Mutating a nanobody against a PaaI family thioesterase

The surface covered by this nanobody comprises one face of a helix, the loop that follows it and the edge of a nearby strand, all on a PaaI family thioesterase from Sphingomonadaceae. Every structure and outcome here is a prediction, as none of these binders has been made or assayed.

Target: MLTSLIDQACGVAVMSRLGRRLAISTLNLKVDHVRSPEARCSATAWAHCYDATEHRAFVRTEVWDTDPSHLIATAQGVFSINRAVGS

Starting nanobody: QVQLVETGGGLVQAGGSLRLSCAASGRTFSDMYVAWFRQAPGTEREFVALIYGNTIRIYADSVKGRFVISRDNDKNMAYLQMNSLKSEDTAIYYCGAGENPDSRYFFNDDDFDYWGQGTQVTVSS

Backbone model:
Amino acid sequence: MLTSLIDQACGVAVMSRLGRRLAISTLNLKVDHVRSPEARCSATAWAHCYDATEHRAFVRTEVWDTDPSHLIATAQGVFSINRAVGS
Amino acid sequence: QVQLVETGGGLVQAGGSLRLSCAASGRTFSDMYVAWFRQAPGTEREFVALIYGNTIRIYADSVKGRFVISRDNDKNMAYLQMNSLKSEDTAIYYCGAGENPDSRYFFNDDDFDYWGQGTQVTVSS
């Protein structure tokens, strides 16, 4: 449920850091559930790409429901960066 | 078929706040994803924030904790509340909307079907 939201947020963070659209793939995504979500509340993901090499990007994510101090999940992810023309 | 108009831009001192609005006409955009982008002179258009439905919000790294995207589907409006403004936030801000996300990631203007004409935000020291 939250995994799709987190993956999208991470991808945006990676491409924002790289400054252009590149093919990326999720290699690892570890999600830690912190609190049960409040009923009828939306979920907000905020991702930060904290490091990138030529072939890897490293991202952490916070997810909250009511406000940033009420975390429902955190995540850490590793993404591959494909700089060649694919497919 | 959908027309978007941004309002709320202007001149504001560093540390100040500003609220941008994106009004849609022609049809409702409650089932669309809506995003804000910005472009400073000499740069490419930069993703700022996205809202899809009422449950998904995504923010660029540079605006974490300072900007809040929201929408009011009854008024057919989307908003960007901008707090703790810095001089580097100076740009033309555009809202964009799309019906069918073809991309896994909503990074640039190719991922949106409709655009407004932009509103200028200038942050002075």

Numbering runs sequentially along each chain rather than following an antibody scheme. The binder's CDR2 lies along target residues S42 to A45 and reaches the helix, while CDR3 covers the helix and target R20 and R21. Mutations are always in the binder, and each variant is built on and compared with the running best, initially the starting nanobody.

1. Q: In CDR3, Y105 packs against target G11, M15 and I24, and F107 against M15, S16 and R20. What does Y105L+F107W do? A: The pair is predicted to be tolerated, but is not kept. L105 has no steady contact, while W107 rests on target Q8 and V12, so one change may offset the other.

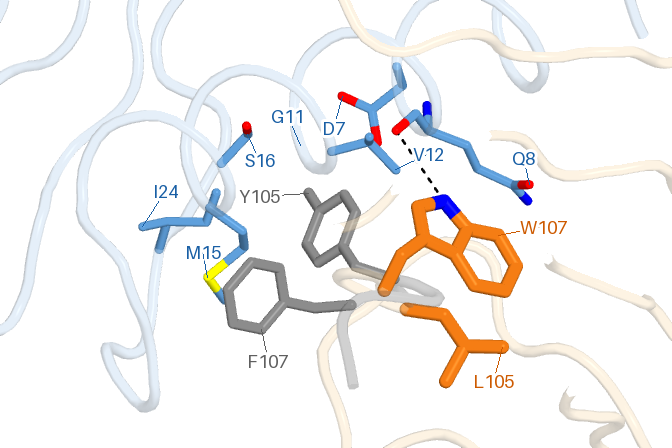
Y105L+F107W near target Q8, V12 and M15, with old side chains gray, new ones orange and target residues blue. The close-ups each come from a single predicted structure, whose polar contacts are dashed; a bond that most other predictions lack is treated as absent in the text.

2. Q: CDR2's R57 hydrogen-bonds to target S42, packs against T44 and pairs backbones with A45. CDR3's D111 forms a salt bridge with target R21. How does R57G+D111G fare? A: It is predicted to be damaging, and no reliable pose emerges. Lost side chains and added flexibility could both contribute.

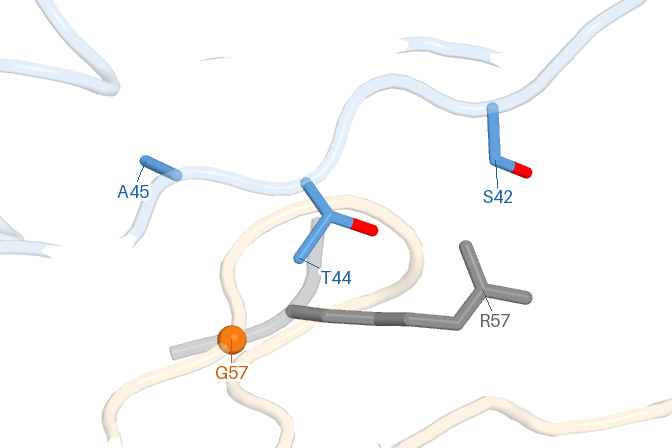
R57G beside target S42, T44 and A45.

3. Q: In CDR2, T55 touches target S42 and pairs backbones with A43, while Y59 leans on T44. What about T55G+Y59N? A: The combination is predicted to be advantageous and becomes the running best. G55 only grazes the target, but N59 pairs backbones with target A45, and binder Y52 gains a hydrogen bond to Q8. CDR2 may fit the strand better, though neither mutation can be credited alone.

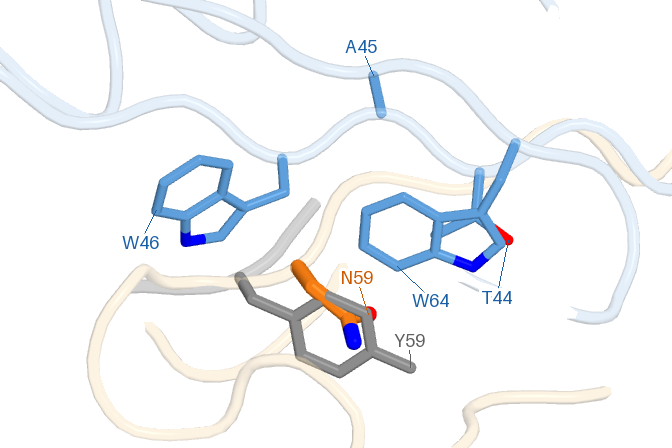
Y59N with target T44, A45, W46 and W64.

4. Q: CDR2's Y52 hydrogen-bonds to target Q8. Y105 bonds to target D7 and packs against Q8, G11, M15 and I24. What follows from Y52L+Y105G? A: The prediction is that it is damaging. Both new residues make only glancing contact, the binder shifts, and R57 loses its bonds to the backbone of target S42 and A43. Removing both rings probably loosens the hold on the helix.

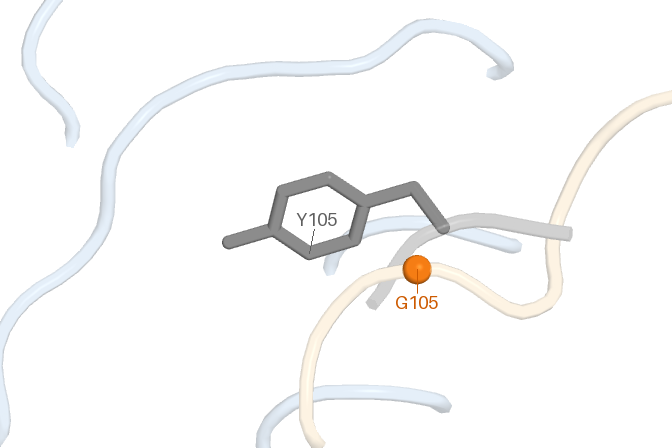
Y105G, with the old binder laid onto the new pose and no target residue close enough to draw.

5. Q: CDR3's F106 rests on target Q8. What does F106V change? A: It is predicted to be tolerated, and the running best stands. V106 merely brushes target V12, suggesting that the ring contributes little.

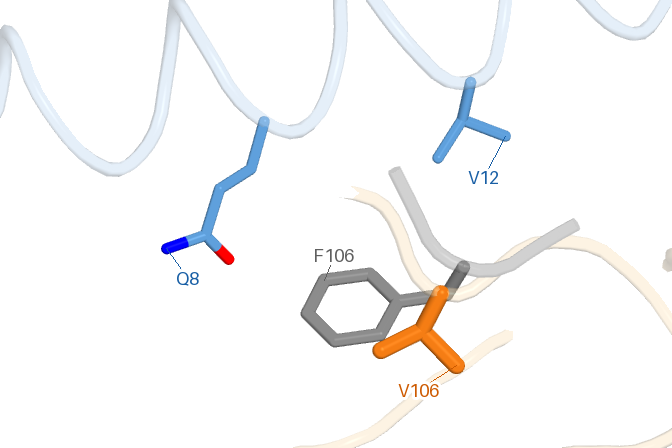
F106V near target Q8 and V12.

6. Q: CDR3's D102 has no steady target contact, and F106 still rests on target Q8. How does D102L+F106I fare? A: Predicted to be advantageous, both mutations are carried forward. L102 packs against target R21, binder S103 gains a hydrogen bond to it, and I106 skims V12. Closer engagement of R21 may explain the gain, but the two mutations are not separated.

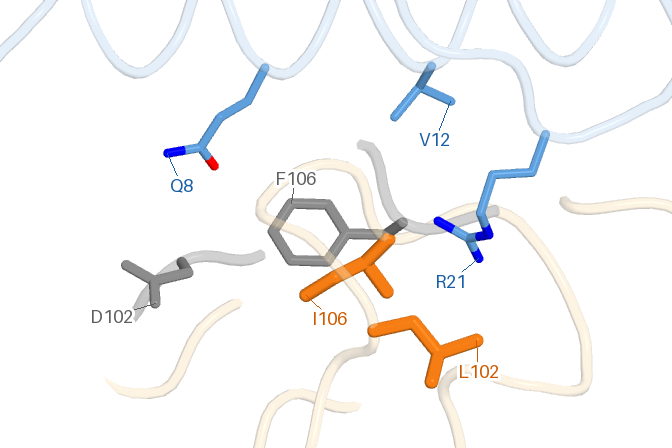
D102L+F106I with target Q8, V12 and R21.

7. Q: F107 now lies against target V12, M15, R20 and R21. What does F107E do? A: It is predicted to be damaging. E107 touches only target M15, and binder L102 and S103 let go of R21. Despite the nearby arginines, this patch seems to prefer a broad nonpolar group to a negative charge.

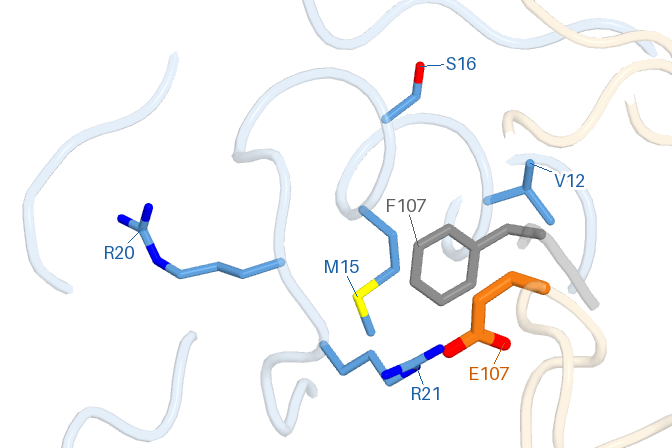
F107E among target V12, M15, S16, R20 and R21.

8. Q: R57 now pairs backbones with target A43 and A45, bonds to and packs against T44, and forms a hydrogen bond and salt bridge with D65. What about R57T? A: This variant is predicted to be damaging. T57 keeps the backbone pairing and the T44 bond but loses D65, so arginine's length or charge probably matters.

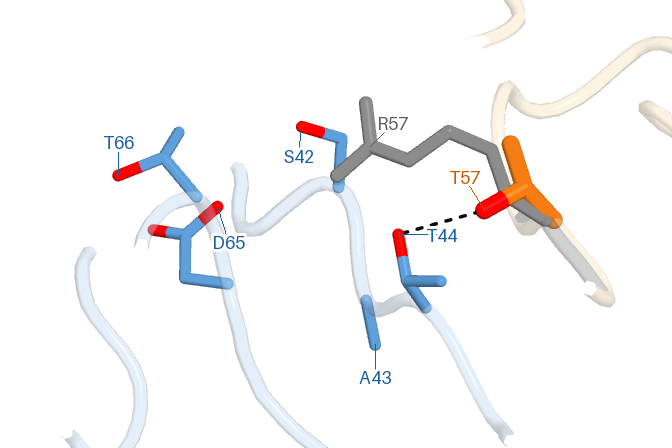
R57T near target S42, T44 and D65.

9. Q: I106 makes only light contact with target V12. How does I106M compare? A: The swap is predicted to be damaging. M106 hardly meets target Q8, and binder residues 102, 103 and 105 lose contacts with R21. The effect may be indirect, through the shape of CDR3.

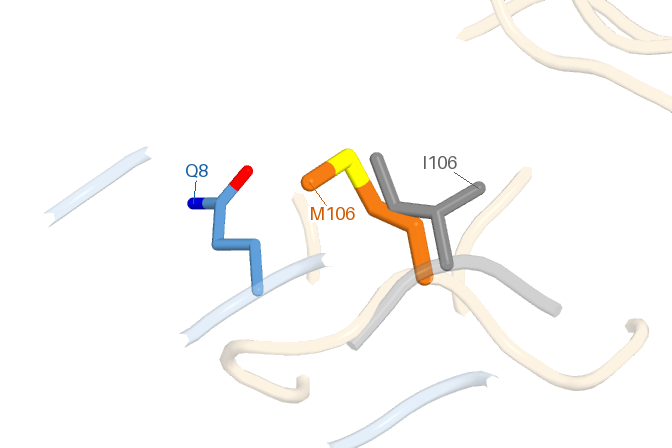
I106M beside target Q8.

10. Q: R57 still contacts target A43, T44, A45 and D65. What does R57L do? A: Leucine is predicted to be damaging. It preserves the backbone pairing and packs against target S42 and T44, but makes no bond to D65. Nonpolar bulk apparently cannot replace arginine's polar tip.

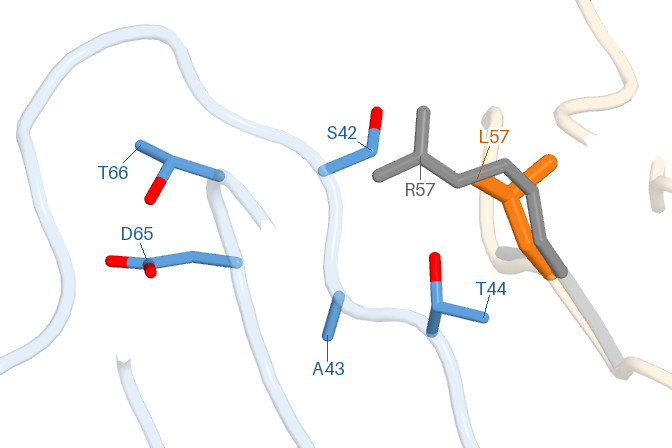
R57L near target S42, T44 and D65.

11. Q: Y52 bonds to target Q8, and F107 covers V12, M15, R20 and R21. What comes of Y52V+F107P? A: The pair is predicted to be severely damaging, leaving no dependable pose. Two rings are lost and proline may distort CDR3, but their shares are unknown.

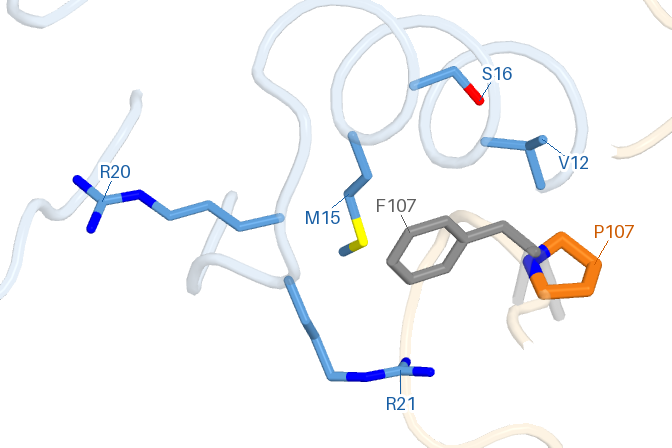
F107P laid onto the earlier pose, near target V12, M15, R20 and R21.

12. Q: CDR3's S103 hydrogen-bonds to target R21. What does S103Y bring? A: It is predicted to be advantageous and joins the running best. Y103 packs against target R21, while binder L102 loses that contact. An aromatic face often suits arginine's flat, charged group, which may be the reason.

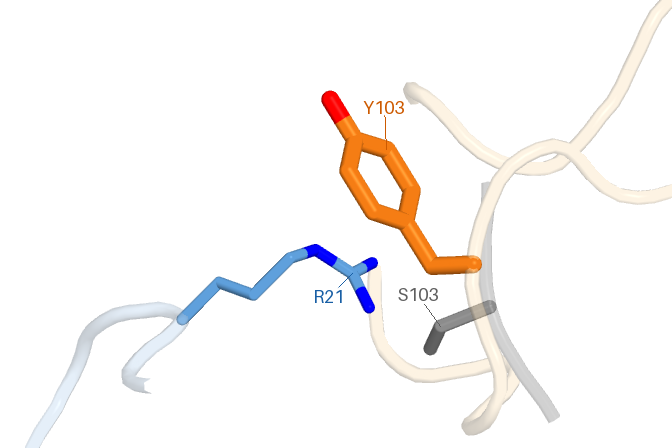
S103Y beside target R21.

13. Q: CDR2's I56 packs against target M1 and L5. How does I56Q fare? A: Glutamine is predicted to be strongly advantageous and is kept. Q56 retains only the L5 contact, so the contacts do not explain the gain. Perhaps a polar tip suits a partly exposed position.

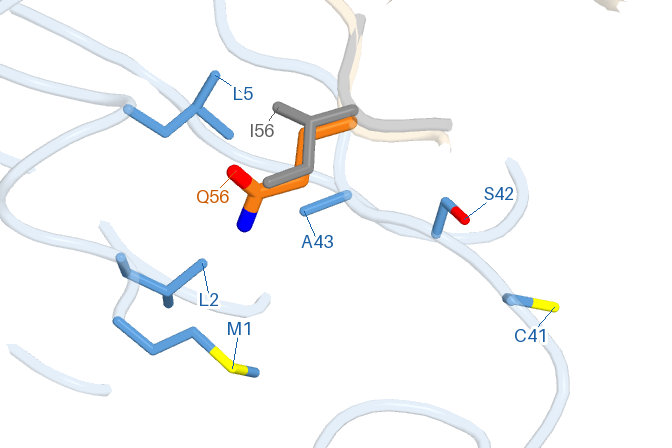
I56Q near target M1, L2, L5 and S42.

14. Q: Y52 now only grazes target L5 and Q8. What about Y52F? A: It is predicted to be tolerated, without displacing the running best. F52 packs against target Q8, so the hydroxyl appears dispensable.

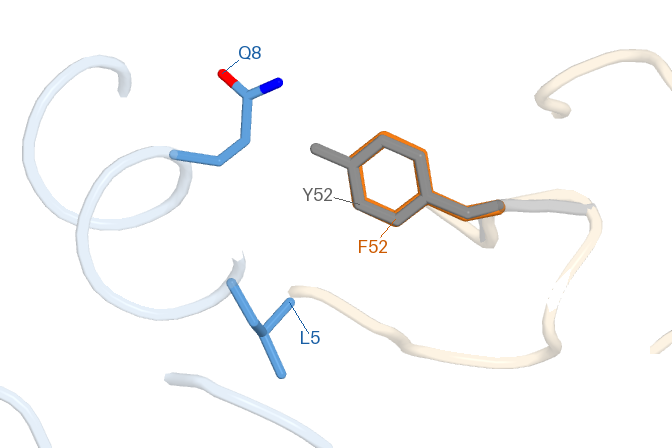
Y52F with target L5 and Q8.

15. Q: R57 now bonds to the backbone of target S42, A43 and A45, and packs against T44. What does R57N do? A: The predicted effect is severely damaging, with no trustworthy pose. Polarity alone seems insufficient, and asparagine may also favor the extended strand shape less.

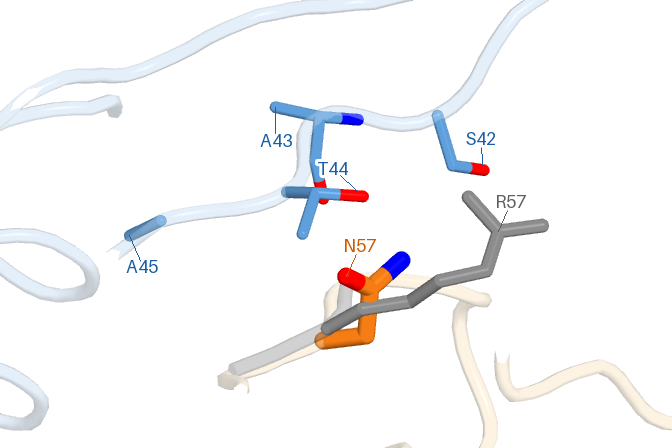
R57N laid onto the earlier pose, along target S42 to A45.

16. Q: N59 pairs backbones with target A45. How does N59V compare? A: Valine is predicted to be tolerated, and N59 stays. V59 keeps the pairing and adds packing against target T44, W46 and W64, suggesting that the backbone bond counts for more than side-chain packing.

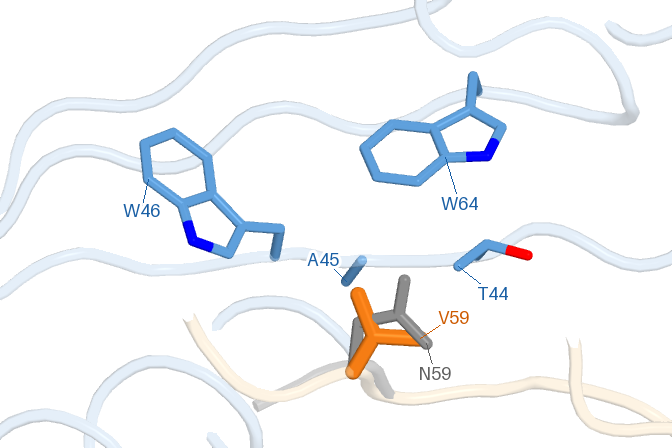
N59V with target T44, A45, W46 and W64.

17. Q: CDR3's R104 forms a salt bridge with target D7. What follows from R104M? A: This mutation is predicted to be tolerated but is not adopted. M104 makes backbone hydrogen bonds with target Q8 and S87, which may compensate for the lost bridge.

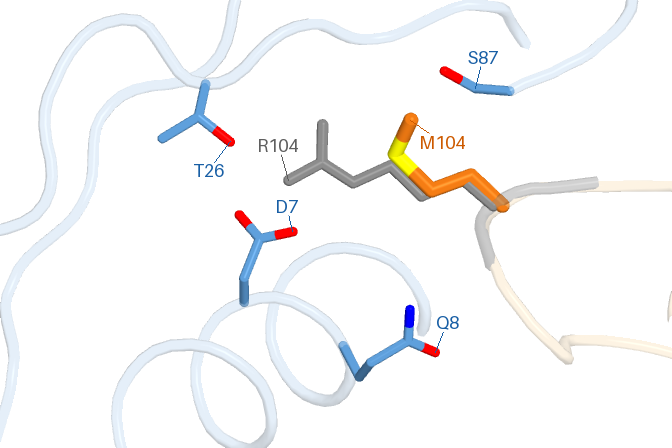
R104M near target D7, Q8, T26 and S87.

18. Q: CDR2's I58 sits against target L5, Q8 and A9, and F107 against M15, S16, R20 and R21. What about I58W+F107M? A: Together they are predicted to be severely damaging, and no convincing pose is found. Tryptophan may crowd the helix, though losing the ring at 107 could also contribute.

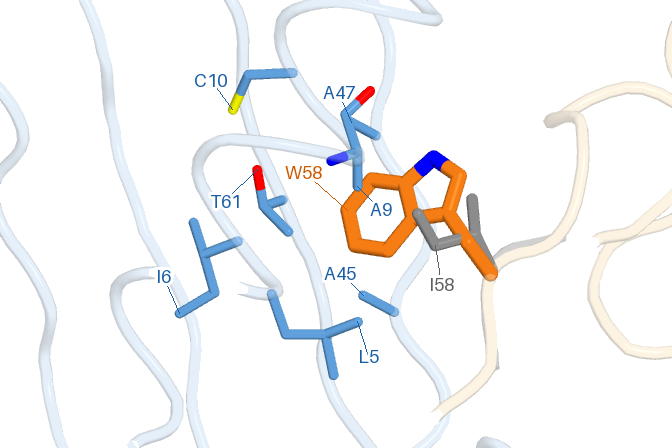
I58W laid onto the earlier pose, near target L5, A9 and A45.

19. Q: Y105 hydrogen-bonds to target D7, packs against D7, Q8, G11, M15 and I24, and bonds through its backbone to R21. What does Y105F do? A: It is predicted to be tolerated, and the running best is unchanged. F105 loses D7 but keeps the rest, while binder R104 gains bonds to target I24 and T26. The hydroxyl looks optional.

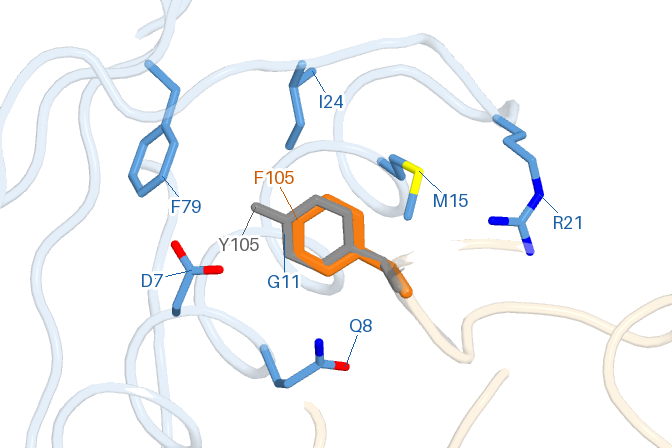
Y105F among target D7, Q8, G11, M15 and I24.

The overall best is variant 13, which carries T55G+I56Q+Y59N+D102L+S103Y+F106I. It is predicted to be far better than the start, with a confidently modelled interface.

Final nanobody: QVQLVETGGGLVQAGGSLRLSCAASGRTFSDMYVAWFRQAPGTEREFVALIYGNGQRINADSVKGRFVISRDNDKNMAYLQMNSLKSEDTAIYYCGAGENPLYRYIFNDDDFDYWGQGTQVTVSS

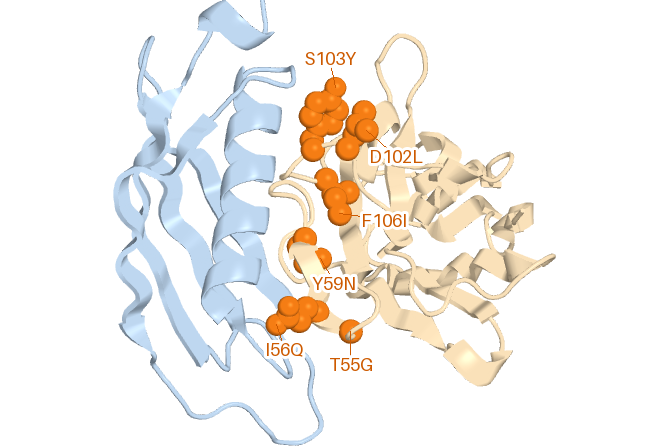
The final complex, with the target pale blue, the binder pale orange and side chains that differ from the start as orange spheres.

What does this target want from a binder? Along the strand, the predictions favor backbone pairing with target A43 and A45, with arginine at binder position 57, asparagine or valine at 59, and glutamine rather than isoleucine at 56. On the helix they favor keeping I58 and aromatic rings at 52, 105 and 107, although the tyrosine hydroxyls seem optional and leucine at 105 is tolerated alongside tryptophan at 107. Against target R21 they favor tyrosine at 103. Binder F47, D61 and K64 add framework contacts that no variant probes.

The predictions argue against replacing R57 with a shorter, uncharged residue, and against methionine at 106 or glutamate at 107. They also disfavor Y52L+Y105G, Y52V+F107P, I58W+F107M and R57G+D111G, though only as pairs.